The target is a ribbon-helix-helix protein CopG domain-containing protein from the TACK group.

Target sequence: MNAENPKEEEQSDKYVEAKVKIDRELYEALIGIMRSRSLNRIVNEALREYISRMGIPRKESRRYAGGRIIMEYIKEKAKLEGEPLKIDDIAEELESEYGIPKMKTLEIIEKMLKEGLLYQPKPGKVMPT

Starting nanobody, the first baseline: QVQLVESGGGLVQAGGSLRLSCAASGSISSILVMGWYRQAPGKQRELVAAIKANGMIYYADSVKGRFTISRDNAKNTVYLQMNSLKPGDTAVYYCNLLLRRSGGAEQYWGQGTQVTVSS

Backbone model:
């Protein structure tokens, strides 16, 4: 990605400006479906969805993004497998894919268990409620 | 306070059937998950079947196609129909209820009911 220095608007903290190259076929398809929505609007909607599913850590949102990443990971795996997931495997893969320290994953899972977002069908394994 | 009372266990020949019931009473609010666990001697308690508030159902691989979980929301009762029973199904079966409370989720267990499958 060939990003340049952010360009600020009147509300400087709301937006940044970046340069990207878009695949021609994707761009032509995008124009066909944009209708009255601007490119900025569509891109921000797509990035919000991507970050919601995959997460890209930033300093101010790292802990929150980590929780979302963990929940999305668990939901996707449970949907595909229909089986309880090993906490150790979750921690290993999230460290490998996202660089999340294993202790952080365990802390977030414990909070999710307390809040009722997860439950333990068997010691050391979790499923989403 | 929540009480869970299981019933329907017993001795049955391999290939036979049993139906377990679990009646929940007390301060029943937002139910997140209702389920059946089992524990054989010397083994860990394991989830056999669960039904979520949204109606999604889980079965352990070892019981898929043989066991059916269902619930009666008006009675706060969950059932486990167990068909084609095998000696490996011998265990104490426990009802479990996961509730959403203001201070977080709370889990409740029944006292268990014995299921013995003779070969």
């Amino acid at each position: 990605m060939n990003a340049e220095n952010p360009k600020e608007e009147e509300q400087s903290d709301k937006y940044v400006e970046a340069k990207v190259k878009i695949d021609r076929e994707l761009y032509e398809a995008l124009i066909g479906i944009m209708r009255s929505r601007s490119l900025n609007r569509i891109v921000n909607e797509a990035l919000r969805e991507y970050i919601s599913r995959m997460g890209i850590p930033r300093k101010e949102s790292r802990r929150y993004a980590g929780g979302r990443i963990i929940m999305e990971y668990i939901k996707e795996k449970a949907k595909l497998e229909g089986e309880p997931l090993k906490i150790d495997d979750i921690a290993e893969e999230l460290e490998s894919e996202y660089g999340i320290p294993k202790m952080k994953t365990l802390e977030i899972i414990e909070k999710m268990l307390k809040e009722g977002l997860l439950y333990q069908p068997k010691p050391g394994k979790v499923m989403p409620t | 306070q929540v009480q869970l009372v299981e019933s329907g266990g017993g001795l049955v020949q391999a290939g036979g059937s049993l139906r377990l019931s679990c009646a929940a009473s007390g301060s029943i609010s937002s139910i997140l998950v209702m389920g059946w666990y089992r524990q054989a001697p010397g083994k860990q308690r394991e989830l056999v079947a669960a039904i979520k508030a949204n109606g999604m159902i889980y079965y352990a691989d070892s019981v898929k196609g043989r066991f059916t979980i269902s619930r009666d929301n008006a009675k706060n009762t969950v059932y486990l129909q167990m068909n084609s029973l095998k000696p490996g199904d011998t265990a104490v079966y426990y009802c479990n209820l996961l509730l959403r409370r203001s201070g977080g989720a709370e889990q409740y267990w029944g006292q268990g009911t014995q299921v013995t499958v003779s070969s």

Nothing here has been measured in a laboratory: the structures are computed models, and every verdict on binding is a prediction.

What happens if V33, in the nanobody's CDR1, becomes a lysine with V33K? (Numbering runs straight along each chain.) In the baseline, V33 rests against Y119 and T129 of the target. The predicted effect of the swap is negative, so the baseline stays as it is. The model offers no reliable placement for K33. A likely reason is that a long, charged side chain is a poor replacement for a small greasy one beside the ring of Y119.

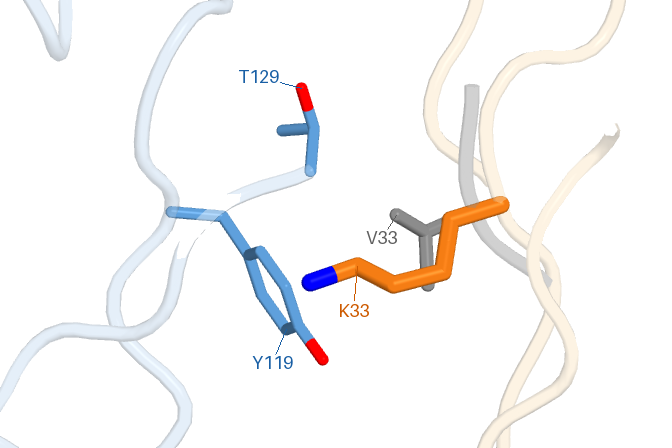
V33K laid onto the baseline's pose, with the old side chain in gray, the new one in orange, and target residues Y119 and T129 in blue. The close-ups each come from a single predicted structure, whose polar contacts are dashed; the text counts only contacts that most of the models share.

Can several small changes be made together, as in S30M + L32I + V33G + A105S? In CDR1, S30 has no steady contact with the target, L32 lies against G116, and V33 covers Y119 and T129. In CDR3, A105 pairs backbone to backbone with K114 of the target. Predicted affinity decreases, and the baseline is kept. None of the four new residues is placed with confidence. Glycine has no side chain to fill valine's place, which may contribute, but four swaps made together can't be told apart.

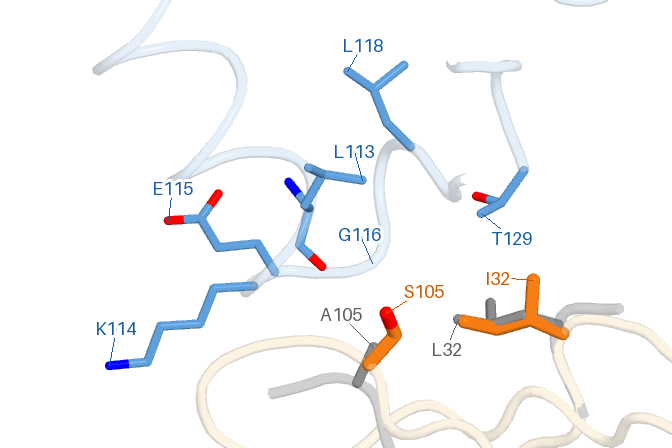
L32I and A105S laid onto the baseline's pose, near target residues K114, G116 and T129.

What does a side chain add at position 104, where the baseline has none? The swap is G104M, in CDR3, and the glycine only grazes the target's K114. Here the predicted effect is positive, and G104M is carried into a new baseline. M104 now lies along K114, and L32, itself unchanged, gains contact with T129. The likely reason is simple: methionine's long, flexible side chain offers a surface that glycine lacks.

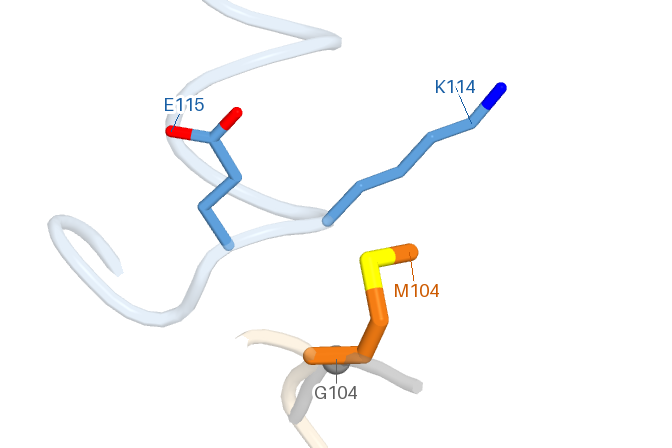
G104M beside target residues K114 and E115.

Does lysine at 33 fare differently in this new setting, paired with a change at 105? The candidate is V33K + A105T. V33 still touches Y119 and T129, and A105 still holds its backbone-to-backbone bond with K114. Predicted affinity decreases sharply, and the baseline stands. Neither new residue gets a dependable position. Lysine's charge again looks ill suited to valine's place, while the share owed to threonine remains unknown.

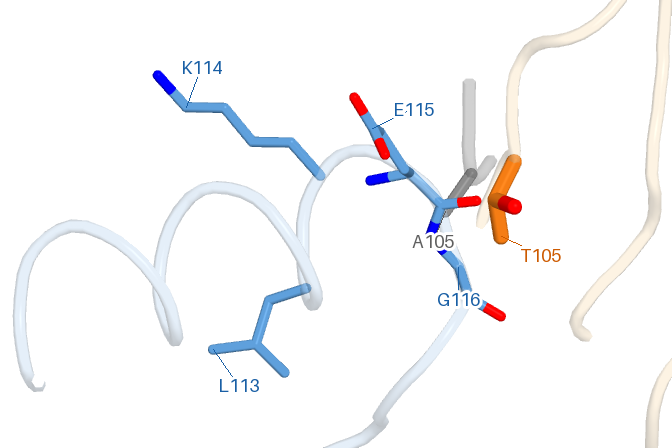
A105T laid onto the baseline's pose, near target residues L113, K114, E115 and G116.

What if two contacting side chains are trimmed at once, with V33A + M104G? V33 covers Y119 and T129, and M104 lies along K114. The predicted effect is strongly negative, so both original residues stay. The model can't place either replacement with confidence. Both swaps remove nonpolar surface, which probably weakens the contact, though the pair doesn't show which loss matters more.

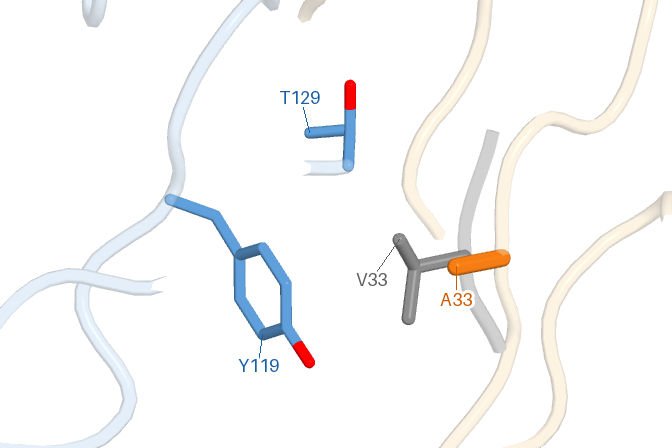
V33A laid onto the baseline's pose, facing target residues Y119 and T129.

How does CDR2 respond to K52H + M56Q? The side chain of K52 hydrogen-bonds to the backbone of P128 and lies against T129, while M56 has no steady contact. Predicted affinity increases, and both swaps join the baseline. H52 now hydrogen-bonds to Y119 and touches both Y119 and T129. Q56 still makes no steady contact, and L47, in the framework, gains contact with Y119. Histidine is aromatic as well as polar, which plausibly suits a tyrosine neighbor, but this pair alone doesn't prove that position 52 is responsible.

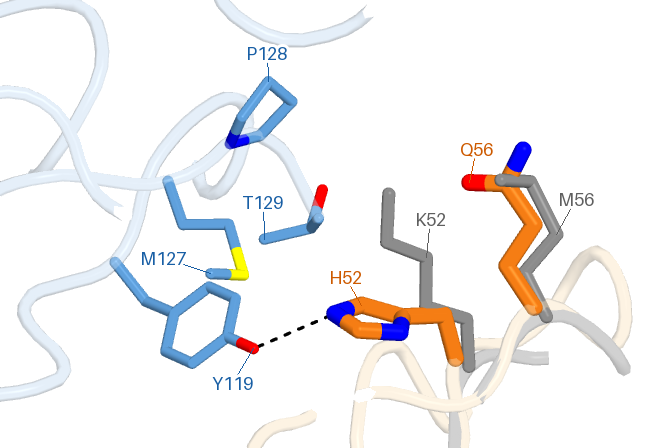
K52H and M56Q near target residues Y119, M127, P128 and T129.

Can the binder take new side chains across three loops, with L32F + Y58I + R100M + A105K? L32 touches G116 and T129, and Y58 in CDR2 lies against P84 and M127. In CDR3, the side chain of R100 hydrogen-bonds to the backbones of E115 and G116, and A105 keeps its backbone pairing with K114. Predicted affinity falls steeply, and the baseline is unchanged. No replacement has a trustworthy placement. One plausible cost is that methionine can't make arginine's hydrogen bonds, but the other three swaps may be just as harmful.

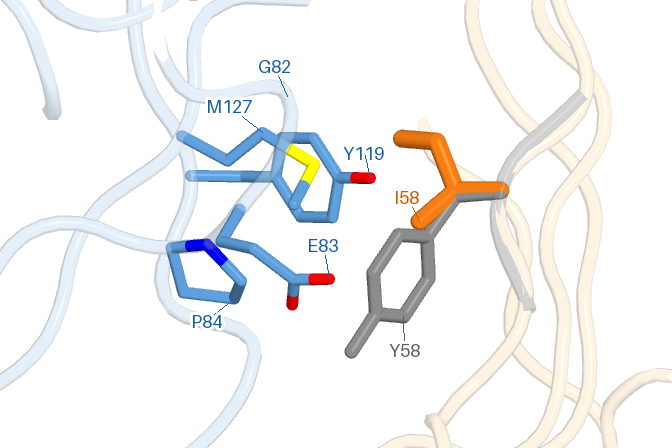
Y58I laid onto the baseline's pose, near target residues P84 and M127.

What about L32S + A50Y + H52L + L98M? L32 meets G116 and T129, A50 in CDR2 only brushes Y119, H52 bonds to Y119 and also touches T129, and L98 in CDR3 rests on Y119. The predicted effect is strongly negative, so nothing carries over. The model is unsure where any of the four new residues sits. Leucine can't replace histidine's hydrogen bond to Y119, which may be part of the cost, though the blame can't be divided.

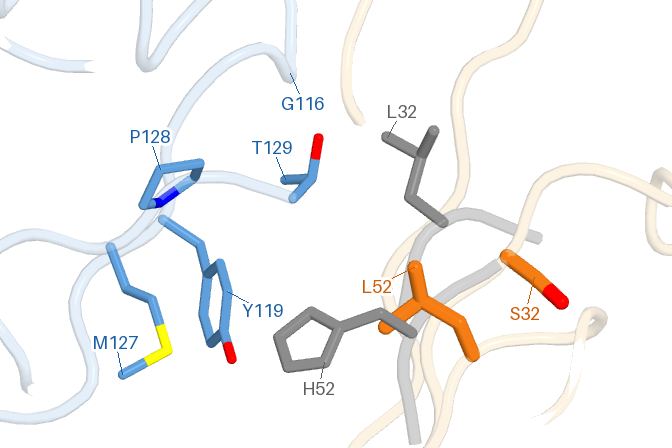
L32S and H52L laid onto the baseline's pose, near target residues G116, Y119 and T129.

Would another polar side chain do histidine's job? H52N tests that alone, against a histidine that bonds to Y119 and rests on Y119 and T129. Predicted affinity decreases, and H52 stays. N52 is placed clearly: its side chain hydrogen-bonds to the backbone of T129 and touches that residue, but its contact with Y119 is gone. Y37 also loses P121, Q44 loses P123, and L47 loses Y119. Asparagine is polar but smaller and not aromatic, which probably makes it a weaker partner for the tyrosine.

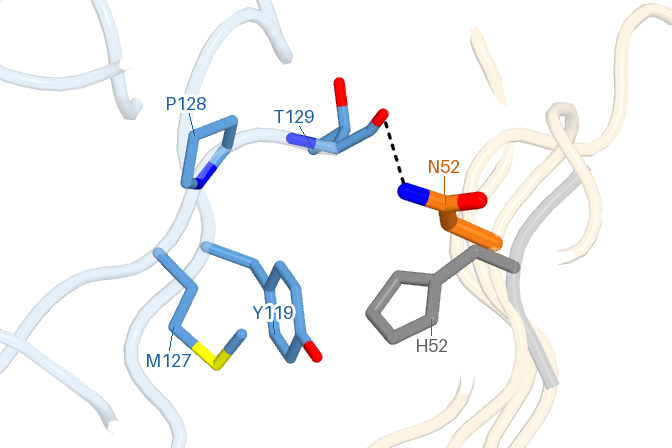
H52N near target residues Y119, M127, P128 and T129.

Does asparagine at 52 do better with different neighbors, as in H52N + N54S + G55D + M104G? H52 has its contacts with Y119 and T129, N54 and G55 have no steady ones, and M104 lies along K114. Predicted affinity drops by a wide margin, leaving the baseline in place. N52 bonds to the backbones of P128 and T129 but again misses Y119. S54 and D55 stay without steady contact, and G104 only skims K114 and E115. Elsewhere, Q44 loses P123, L47 loses Y119, and R100 loses its bond to G116. The loss of methionine's surface may add to the cost of H52N, but N54S and G55D can't be ruled out.

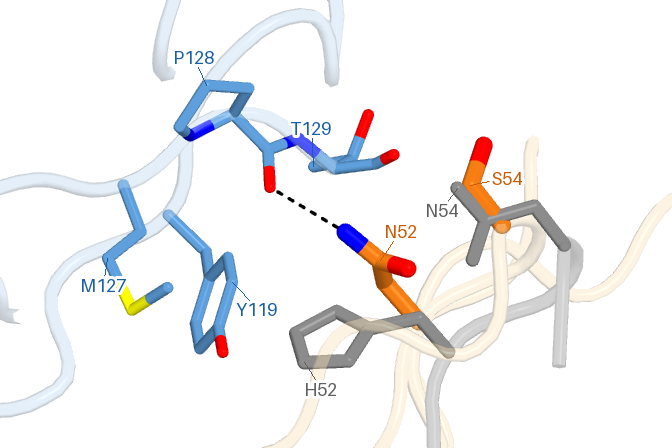
H52N and N54S near target residues Y119, M127, P128 and T129.

What if position 52 returns to lysine while Q56 stays? That is H52K, which puts the contacts of H52 with Y119 and T129 at stake. The predicted effect is negative, and histidine is retained. K52 goes back to bonding with the backbone of P128 and resting on T129, without touching Y119. Because only position 52 changes, this supports histidine as a contributor to the gain seen with K52H + M56Q. Its aromatic ring, which lysine lacks, is a likely reason.

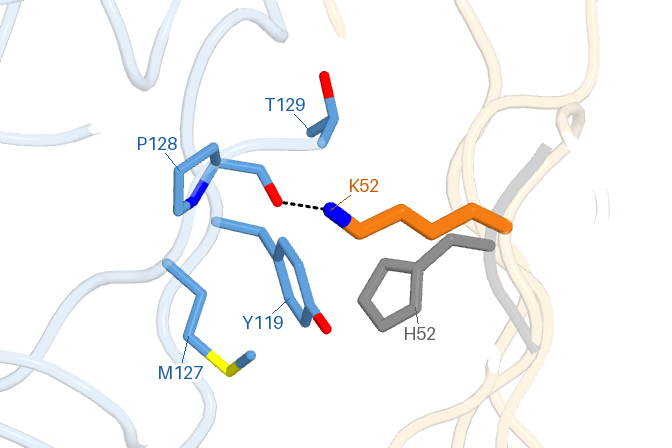
H52K near target residues Y119, M127, P128 and T129.

Is a larger greasy residue acceptable at 33 when other positions change too? The candidate is L32H + V33L + G103N + A105D. L32 touches G116 and T129, V33 covers Y119 and T129, G103 in CDR3 grazes K114 and E115, and A105 pairs with the backbone of K114. Predicted affinity decreases greatly, so the baseline holds. None of the new residues is modelled with confidence. Leucine keeps valine's nonpolar character, so any fault at 33 would more likely lie in its size; the other three swaps could equally explain the result.

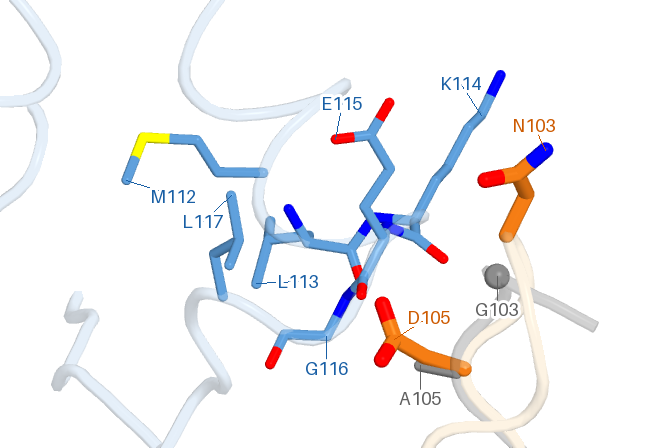
G103N and A105D laid onto the baseline's pose, near target residues K114, E115 and G116.

Can CDR3 do its work with short polar side chains? V33P + R100S + G103S + M104S changes three of its residues plus one in CDR1. V33 rests on Y119 and T129, R100 bonds to the backbones of E115 and G116, G103 skims K114 and E115, and M104 lies along K114. The predicted effect is again strongly negative, and all four originals stay. The new residues have no dependable placement. Serine is much shorter than arginine and uncharged, so lost reach at 100 is a reasonable suspect among several.

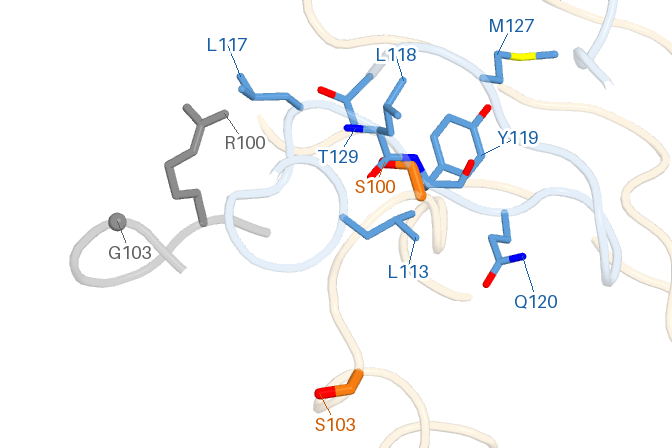
R100S and G103S laid onto the baseline's pose, near target residues L113, L117 and Y119.

How much rests on R100 by itself? R100N isolates it, replacing a side chain that hydrogen-bonds to the backbones of E115 and G116. Predicted affinity falls sharply, and arginine stays. N100 merely grazes E115, both hydrogen bonds disappear, and L32 loses T129. Asparagine can form hydrogen bonds, but it is shorter and carries no charge, so it probably can't reach as arginine does.

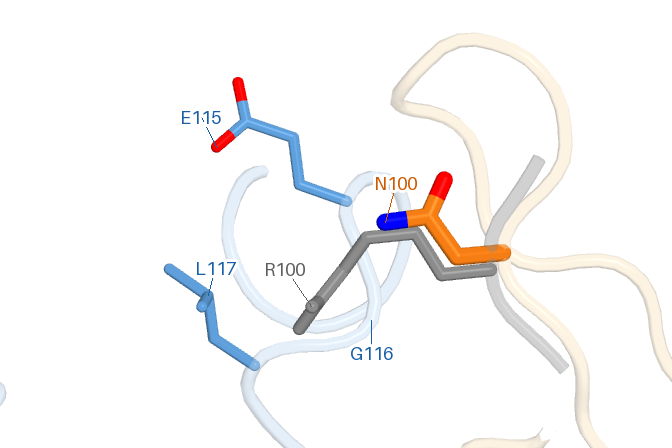
R100N near target residues E115, G116 and L117.

What follows from Y58F + L98P + R100T + G103Q? Y58 lies against P84 and M127, L98 against Y119, R100 bonds to E115 and G116, and G103 skims K114 and E115. The predicted effect is strongly negative, and the baseline remains. The model settles on no convincing position for any of the four. Threonine, like asparagine, is short and uncharged, so R100T probably hurts; how much the other swaps matter is unclear.

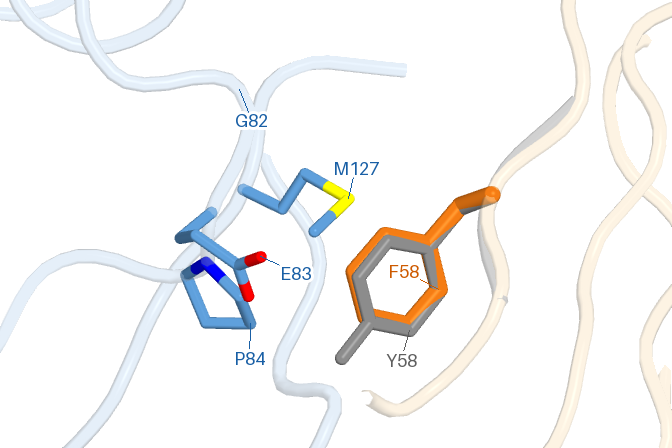
Y58F laid onto the baseline's pose, near target residues P84 and M127.

Can a ring at 33 make up for losing one at 52? V33F + H52S changes two residues that both touch Y119 and T129, with H52 also bonding to Y119. Predicted affinity decreases markedly, so valine and histidine remain. Neither F33 nor S52 is placed reliably. Phenylalanine is much bulkier than valine and may not fit the same space, but the serine swap could matter as much.

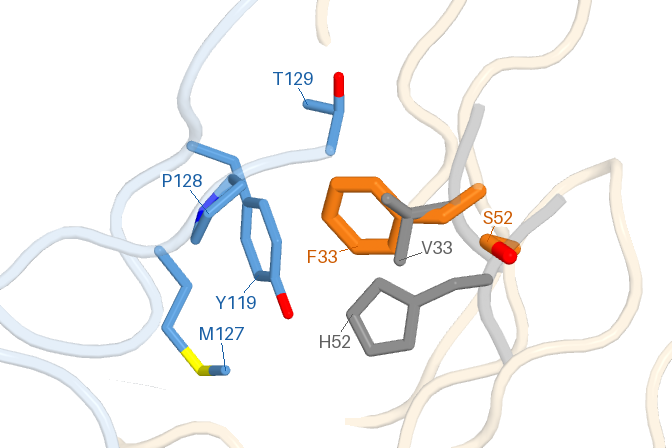
V33F and H52S near target residues Y119, M127, P128 and T129.

What if positive charge is added around the edge of the site, with I28L + L32K + M34R + G103K? I28 and M34, both in CDR1, have no steady contact, L32 touches G116 and T129, and G103 grazes K114 and E115. Predicted affinity increases, and all four swaps enter the baseline. K32 keeps T129 but gives up G116, L28 and R34 still lack steady contact, and K103 only grazes the same two residues. R100 loses its bond to G116 yet gains contact with G116 and L117, L98 adds T129, and M104 no longer rests on K114. With gains and losses mixed, the contacts don't explain the improvement or show which swap drives it.

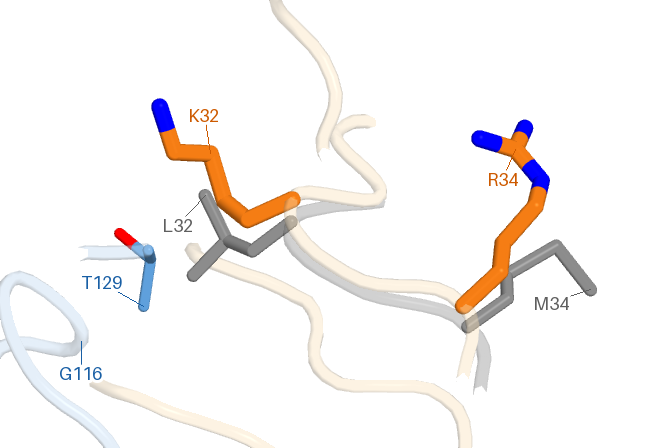
L32K and M34R near target residues G116 and T129.

This latest baseline is the best design overall. Its predicted affinity is far higher than the starting nanobody's, and its interface is modelled with confidence.

Final design: QVQLVESGGGLVQAGGSLRLSCAASGSLSSIKVRGWYRQAPGKQRELVAAIHANGQIYYADSVKGRFTISRDNAKNTVYLQMNSLKPGDTAVYYCNLLLRRSKMAEQYWGQGTQVTVSS

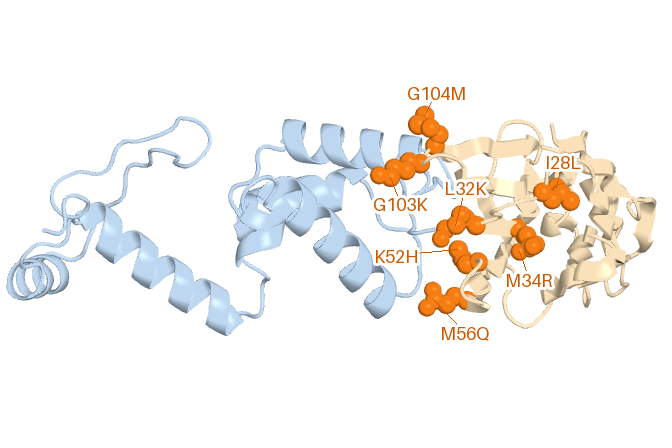
The whole final complex, with the target in pale blue, the binder in pale orange, and side chains that differ from the start shown as orange spheres.

What does this target want from a binder? The predictions favor a compact nonpolar residue at 33, against Y119 and T129. Valine outlasts every replacement tried, and lysine fails there even alone; the other alternatives came with companion swaps, so their verdicts are less certain. At 52, they favor histidine, which is both polar and aromatic and engages Y119 as well as T129. Asparagine and lysine, each tested alone, lose Y119.

At 100, the predictions favor a long, positively charged side chain that can reach the backbone around E115. Arginine is the residue to protect, since asparagine alone costs a great deal. At 104, methionine is better than glycine in the starting design, but its contact with K114 is absent from the final model, so that contact isn't essential to the final gain.

A105 pairs through its backbone with K114, and Y58 rests on P84 and M127. Keeping both is prudent, although their replacements were only tested in groups. Around them, Y37, Q44 and L47 meet the stretch from Y119 to P123 and are best left undisturbed. Lysine is acceptable at 32 within the final combination, but its own effect is unknown. One feature remains untested: the binder's D61 sits near the target's E83, and two like charges could repel.

The main things to avoid are charge at 33, loss of the Y119 contact at 52, and a short side chain at 100.